Researcher: The target is ArsD, the arsenite efflux transporter metallochaperone from Bacillaceae: MPKIEIFDPALCCSTGVCGPDVDPELTRFAKLHVELQRAGVDASRYNLSQEPGPFVENPEVGAIINEDLSLLPLTAIDGKVVKKGAYPTEAELMDWLQLDEGALRPKQPKNAINLL

The starting antibody Fv, numbered sequentially along each chain, is: VH: EVQLVESGAEVKKPGASVKVSCKASGYTFTNKMLHWVRQAPGQRLEWMGWIVPYDGSTKYSQKFQDRVTITRDTSASTAYMELSSLRSEDTAIYYCARAELLESDSSGKYSPFALVYWGQGTLVTVSS VL: QSALTQPASVSGSPGQSITISCTGTSSDIGRSNYVSWFQQHPGKAPKLMLYDVSYRASGVSSRFSGSKSGNTASLTISGLQAEDEADYYCSSTTAPLTPVFGGGTKLTVL

Modelled complex:
């Protein structure tokens, strides 16, 4: 199974809830990242300011961020960058990682109220 | 060529605020991190904070976090550092500096962020 | 707030070699190779000389070299010249991309 690596910008918050506004994209991907781990995918996520090592150790990532930091986040599969500037969608993850349909979906809540 | 041009020297009274600007040219302003570093006369360099101009995210030194605000105007390619509640010990030269990845060994790996490009410095004098 | 320890001053004669030390902790210099050295002449902004412990910035003479052992980084200047007279600062960058500076060392040539 391929390894997936997510290279986050220097933002302080991977959940998307760090200020008065919620970042829906970060919230969306935080849930998918949990589902990747639950599915047994070799998935890592690095923050530029906390963990610069992985960014500078990968020559392709290093070249990209040296040119333009605004291209973060980056997604790499087996060390090769496959997406820039946005987090992966569920469909992209299934394609890149050869996952069956529904492998990344949480247990379907019957109703949101029942999960409260 | 990359240039960082800071605003002119300022004289302030204790309790006032100062806002120093750093205008960038020779590169795309949003692409690189900027740092603010100060130096009081005869003293060490002190890091104050950084900003990522693309999204405006910041990190402040614990020493300054209650008094410093770092902002930017992407349309003007300019970063700002504002220091409030000034004291005489805030008399210093204030530098902006651009962080850079530098190519390291022959393996094609990059080095961590180095402060390669510096503004000329802005003297802020706080006197009663 | 942590700081790196440098000698206040060093001196040497033209043509000699000198070494400036920079001592930190296992949390900074001892943790990673993210160590830089800066030269500062009076009235000027700092100039990057070395990065990543031992790599010379563009245009820097090979007379400048760097090393690290444990929690101590070192800058060595060989073949001292009058223009080397300046203040020298080390730094170590830690998470979250936070540089910590040494107190500076005044180098006097003769």
């Amino acid at each position: 199974m391929p390894k997936i690596e997510i290279f986050d910008p220097a933002l302080c918050c991977s959940t998307g809830v760090c200020g008065p506004d919620v970042d829906p994209e970060l919230t969306r991907f935080a849930k998918l990242h949990v589902e990747l781990q639950r599915a047994g995918v070799d998935a890592s996520r690095y923050n530029l300011s906390q963990e610069p090592g992985p960014f500078v150790e990968n020559p392709e990532v290093g070249a990209i961020i040296n040119e333009d930091l605004s291209l973060l986040p980056l997604t790499a599969i087996d060390g090769k960058v496959v997406k820039k500037g946005a987090y992966p969608t569920e469909a992209e993850l299934m394609d890149w990682l050869q996952l069956d349909e529904g492998a990344l979906r949480p247990k379907q809540p019957k109703n949101a109220i029942n999960l409260l | 060529e990359v240039q960082l041009v800071e605003s002119g020297a300022e004289v302030k009274k204790p309790g006032a605020s100062v806002k120093v600007s750093c205008k960038a040219s020779g590169y795309t302003f949003t692409n690189k991190m900027l740092h603010w570093v100060r130096q009081a006369p005869g003293q060490r360099l002190e890091w104050m904070g950084w900003i990522v101009p693309y999204d405006g995210s910041t990190k402040y030194s614990q020493k300054f976090q209650d008094r410093v605000t770092i902002t930017r105007d992407t349309s003007a390619s300019t970063a700002y550092m504002e220091l409030s509640s000034l004291r005489s010990e805030d008399t210093a030269i204030y530098y902006c500096a651009r962080a850079e990845l530098l190519e390291s060994d022959s393996s094609g790996k990059y080095s961590p962020f180095a402060l390669v490009y510096w503004g000329q410095g802005t003297l802020v004098t706080v006197s009663s | 707030q942590s700081a790196l320890t440098q000698p206040a001053s060093v001196s040497g004669s033209p043509g000699q070699s000198i070494t400036i030390s920079c001592t930190g902790t296992s949390s900074d210099i001892g943790r990673s190779n993210y160590v830089s050295w800066f030269q500062q002449h009076p009235g000027k902004a700092p100039k990057l000389m070395l990065y990543d412990v031992s790599y010379r910035a563009s245009g820097v003479s090979s007379r400048f070299s760097g090393s690290k052992s444990g929690n101590t980084a070192s800058l060595t200047i060989s073949g001292l010249q009058a223009e080397d007279e300046a203040d020298y600062y080390c730094s170590s960058t830690t998470a979250p991309l936070t540089p910590v500076f040494g107190g500076g060392t005044k180098l006097t040539v003769l």

Modeller: All structures and binding effects here come from computation, not measurement.

Researcher: The first mutant has heavy N to L at position 31, heavy L to Q at 101 and light L to N at 97. The original residues touch target E67/D68/L69, I65/N66 and L48/S49/P52, respectively. Does it bind more tightly or more loosely?

Modeller: Far more loosely, by prediction, so the start remains the working design. No reliable pose emerges. Making both leucines polar may cost hydrophobic packing, but no mutation is isolated.

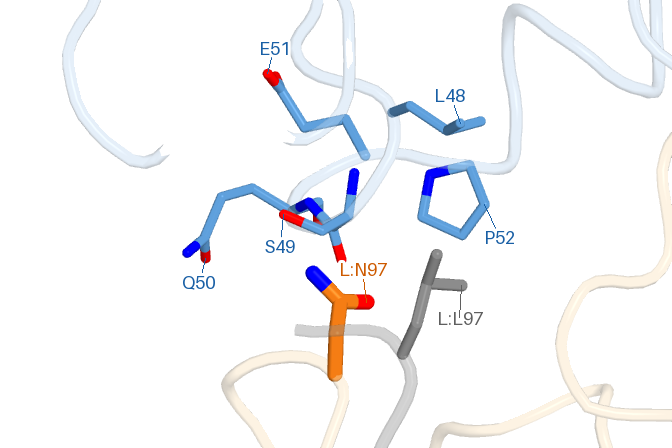
Light L to N at position 97, overlaid on the earlier pose near target L48, S49 and P52, with the old side chain gray, the new orange and the target blue. Here and below, any dashes link polar atoms that lie close in one sampled model; the text follows the consensus of the predictions, so the two can differ.

Researcher: Next come heavy N to K at position 31, V to I at 52 and S to T at 57. N31 hydrogen-bonds to target E67's backbone, while V52 and S57 graze target A10 and L11. Would skipping this mutant mean missing a better binder?

Modeller: Yes, predicted binding is far better, and it becomes the working design. Heavy K31 loses the E67 bond but keeps the D68 contact and a backbone bond to L69. Heavy I52 and T57 both brush A10. Lysine may suit the acidic E67 and D68, though the credit cannot be divided.

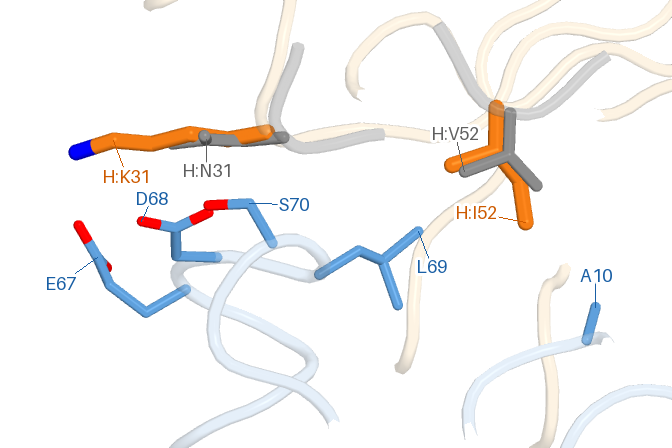
Heavy N to K at position 31 and V to I at 52, with target A10 and E67 through S70.

Researcher: Heavy E100 just reaches target N66. Rate E to D at position 100: helps, hurts or neutral?

Modeller: It helps predicted binding and is carried forward. D100 still only grazes N66, so contacts don't explain the gain. Perhaps the shorter acid fits its own loop better.

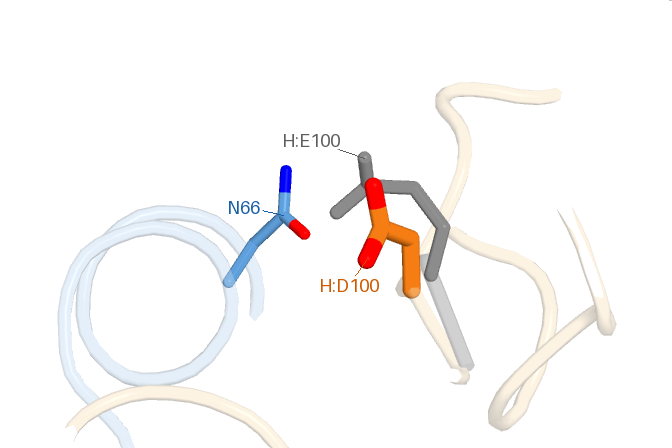
Heavy E to D at position 100, beside target N66.

Researcher: Take heavy Y to G at position 54, heavy Y to L at 110 and light A to R at 95. Y54 touches target S70, and A95 target Q50. Y110 lies against target V56, G62, A63 and N66, with a backbone bond to V56. What is the net effect?

Modeller: A large predicted loss. G54 leaves S70, R95 only skims Q50, and L110 retains just the V56 and G62 packing. Light L97 loses its backbone bond to target S49, though heavy K31 gains a salt bridge to D68. Removing two aromatic rings plausibly leaves too little surface covered.

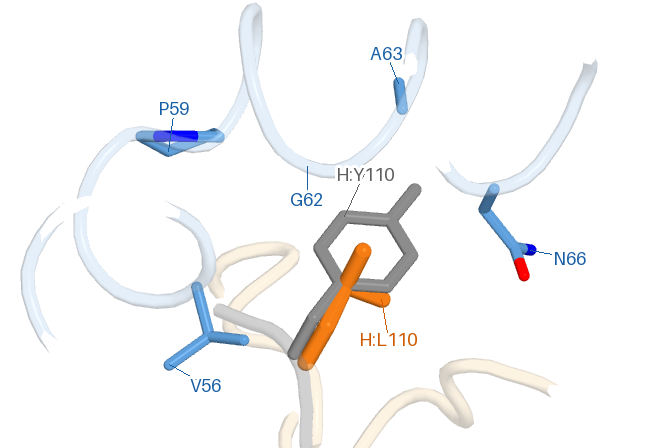
Heavy Y to L at position 110, with target V56, G62, A63 and N66.

Researcher: Now heavy S to R at position 107, with light Y to H at 34 and P to S at 96. S107 brushes target P59, Y34 brushes target P52, G53 and V56, and P96 rests on target S49. Is my colleague right to expect poorer binding?

Modeller: Yes, far poorer in the prediction, with no dependable pose to inspect. Losing proline's rigidity might unsettle the loop carrying light L97, but any of the three could be responsible.

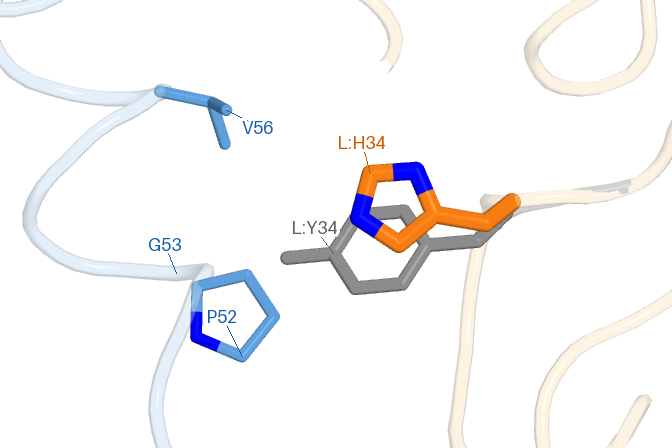
Light Y to H at position 34, overlaid on the earlier pose near target P52, G53 and V56.

Researcher: Heavy Y to N at position 54 and light L to R at 97 replace the residues against target S70 and L48/S49/P52. Tighter or looser?

Modeller: Much looser, as modelled, and the antibody's placement is uncertain. Arginine's charge probably suits the nonpolar L48 and P52 badly, although heavy N54 may contribute.

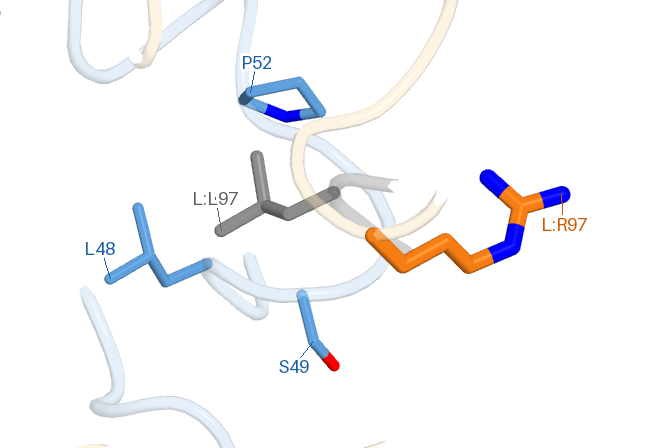
Light L to R at position 97, with target L48, S49 and P52.

Researcher: Heavy K31 lies against target D68 and shares a backbone bond with L69. Would skipping K to H at position 31 mean missing a better binder?

Modeller: No, predicted binding declines. H31 keeps those contacts and even adds a hydrogen bond to D68. Histidine is mostly neutral, so I infer that positive charge matters more here than that bond.

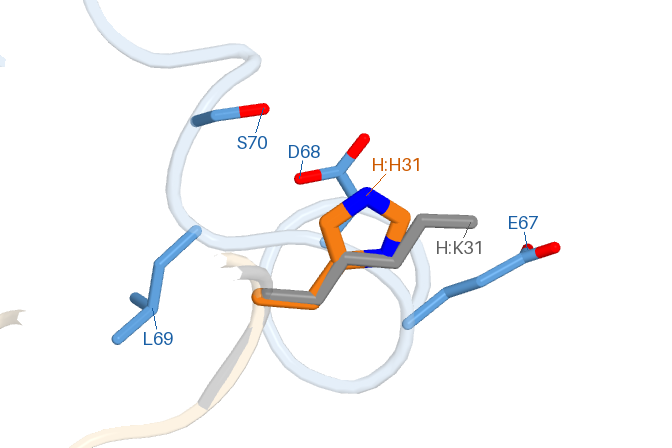
Heavy K to H at position 31, with target E67 through S70.

Researcher: Rate heavy Y to T at position 54, heavy L to I at 101 and light L to Y at 97. Y54 meets target S70, and L97 the L48/S49/P52 patch. L101 contacts target V56, I65 and N66, its backbone hydrogen-bonding to N66.

Modeller: It hurts predicted binding greatly, leaving no trustworthy pose. Tyrosine may be too bulky at light 97, or isoleucine's branching awkward at heavy 101, but the effects are entangled.

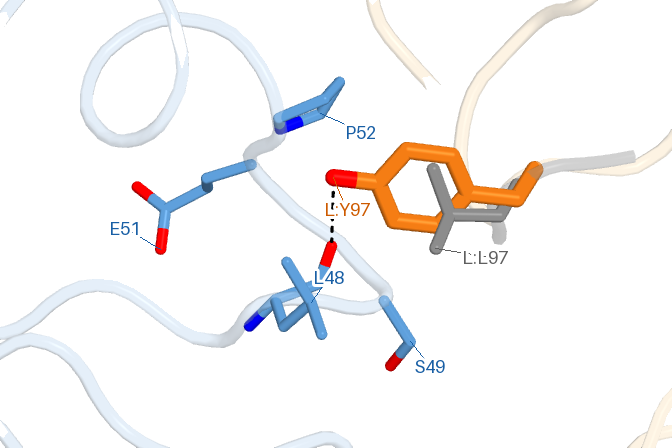
Light L to Y at position 97, with target L48, S49, E51 and P52.

Researcher: What is the net effect of heavy Y to H at position 54 and P to M at 112? The old residues touch target S70 and P52, respectively.

Modeller: A predicted gain, and both enter the working design. H54 keeps S70, while M112 spans P52 and V56. Heavy L101 gains target G62, though heavy Y110 loses its V56 packing and heavy F113 loses target L69. Flexible methionine may cover this nonpolar surface better, but its share is unknown.

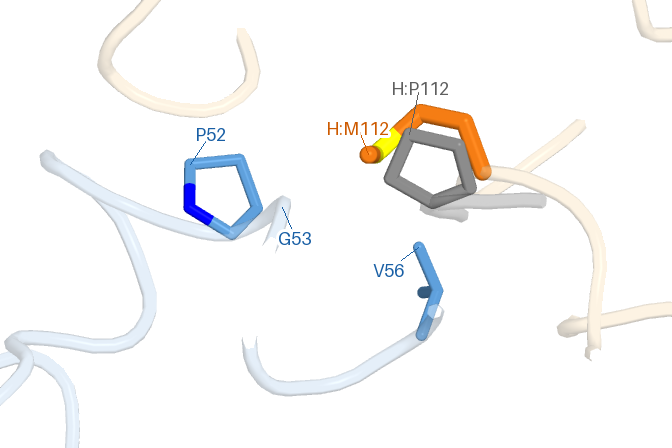
Heavy P to M at position 112, with target P52, G53 and V56.

Researcher: Consider heavy S to Y at position 111 with light L to M at 97. S111 grazes target V56, and L97 covers L48, S49 and P52, backbone-bonded to S49. Is binding poorer, as my colleague thinks?

Modeller: Yes, it is predicted to weaken. Y111 still only grazes V56, while M97 loses P52 and the backbone bond. Among other shifts, light A95 loses target Q50. Leucine's branched shape may seat this loop better, though Y111 could also cost something.

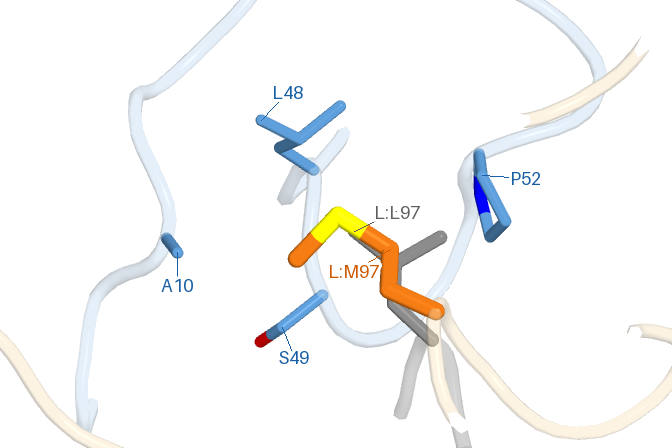
Light L to M at position 97, with target A10, L48, S49 and P52.

Researcher: Next are heavy Y to I at position 110 and F to V at 113. Y110 covers target G62, A63 and N66 and bonds to V56's backbone, and F113 meets target L48. Tighter or looser?

Modeller: Far looser, by prediction, with no settled binding mode. The smaller, branched side chains probably cannot fill the space the rings occupy.

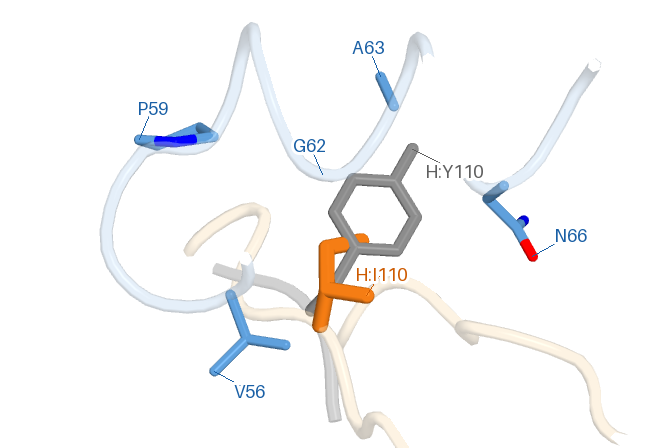
Heavy Y to I at position 110, with target V56, G62, A63 and N66.

Researcher: Would I miss a better binder by dropping heavy S to N at position 111, where serine skims target V56?

Modeller: No, computed binding falls. N111 skims V56 too, and heavy W50 gains contact with target A10, so contacts don't explain it. The loop may prefer a small residue here.

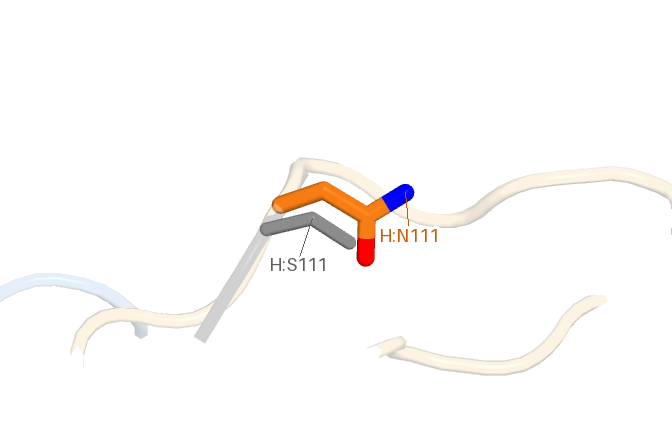
Heavy S to N at position 111.

Researcher: Heavy D105 has no lasting target contact. How do you rate D to E at position 105?

Modeller: Neutral for predicted binding, so D105 stays. Glutamate keeps the charge and likewise makes no stable contact, which probably explains it.

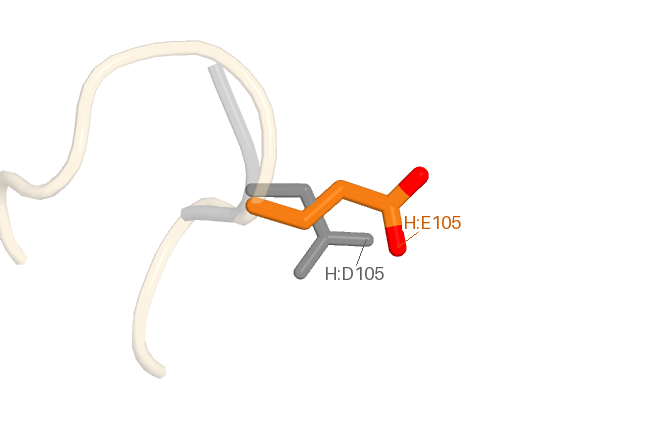
Heavy D to E at position 105.

Researcher: What is the net effect of light S to H at position 32 and A to P at 57? Neither old residue consistently touches the target.

Modeller: Essentially none is predicted, and neither is kept. Heavy W50 gains target A10, but both new residues remain without firm contacts, presumably too peripheral to matter.

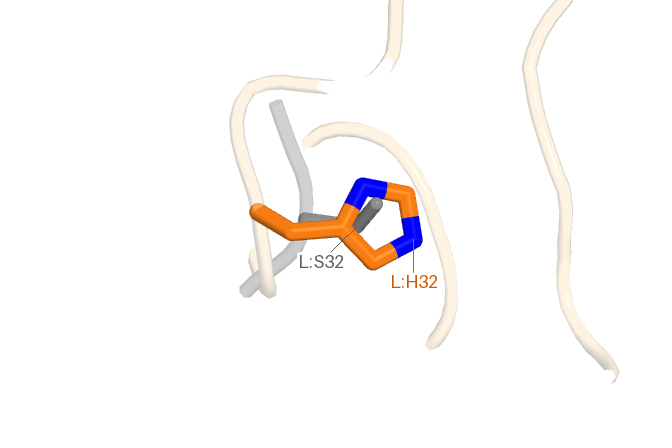
Light S to H at position 32.

Researcher: Which design is best overall?

Modeller: The working design with heavy K31, I52, H54, T57, D100 and M112, predicted to bind far better than the start: VH: EVQLVESGAEVKKPGASVKVSCKASGYTFTKKMLHWVRQAPGQRLEWMGWIIPHDGTTKYSQKFQDRVTITRDTSASTAYMELSSLRSEDTAIYYCARADLLESDSSGKYSMFALVYWGQGTLVTVSS VL: QSALTQPASVSGSPGQSITISCTGTSSDIGRSNYVSWFQQHPGKAPKLMLYDVSYRASGVSSRFSGSKSGNTASLTISGLQAEDEADYYCSSTTAPLTPVFGGGTKLTVL

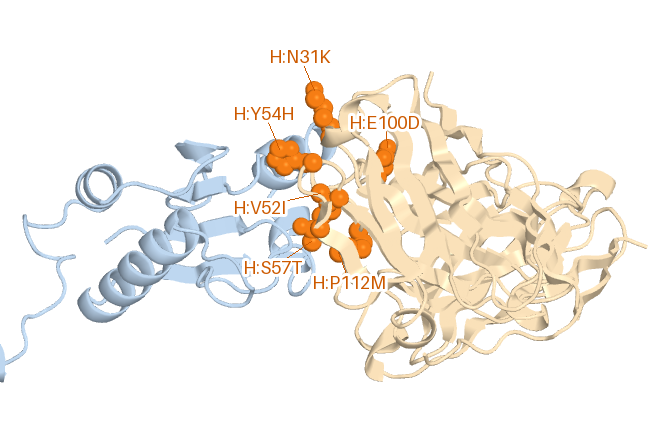
The final complex, target pale blue and binder pale orange, with side chains that differ from the start as orange spheres.

Researcher: What does this target want from a binder?

Modeller: The predictions favor nonpolar coverage of target L48, P52, V56 and the helix around G62 to N66. That comes from leucines at light 97 and heavy 101, aromatics at heavy 110 and 113, and methionine at heavy 112, supported by backbone bonds to target S49, V56 and L69. They also favor lysine at heavy 31 beside target D68, aspartate at heavy 100, serine at heavy 111 and, less certainly, a ring at heavy 54 against target S70.

They argue against enlarging heavy 111, replacing light L97 or shrinking the interface aromatics, though those last two lessons rest on combined mutations.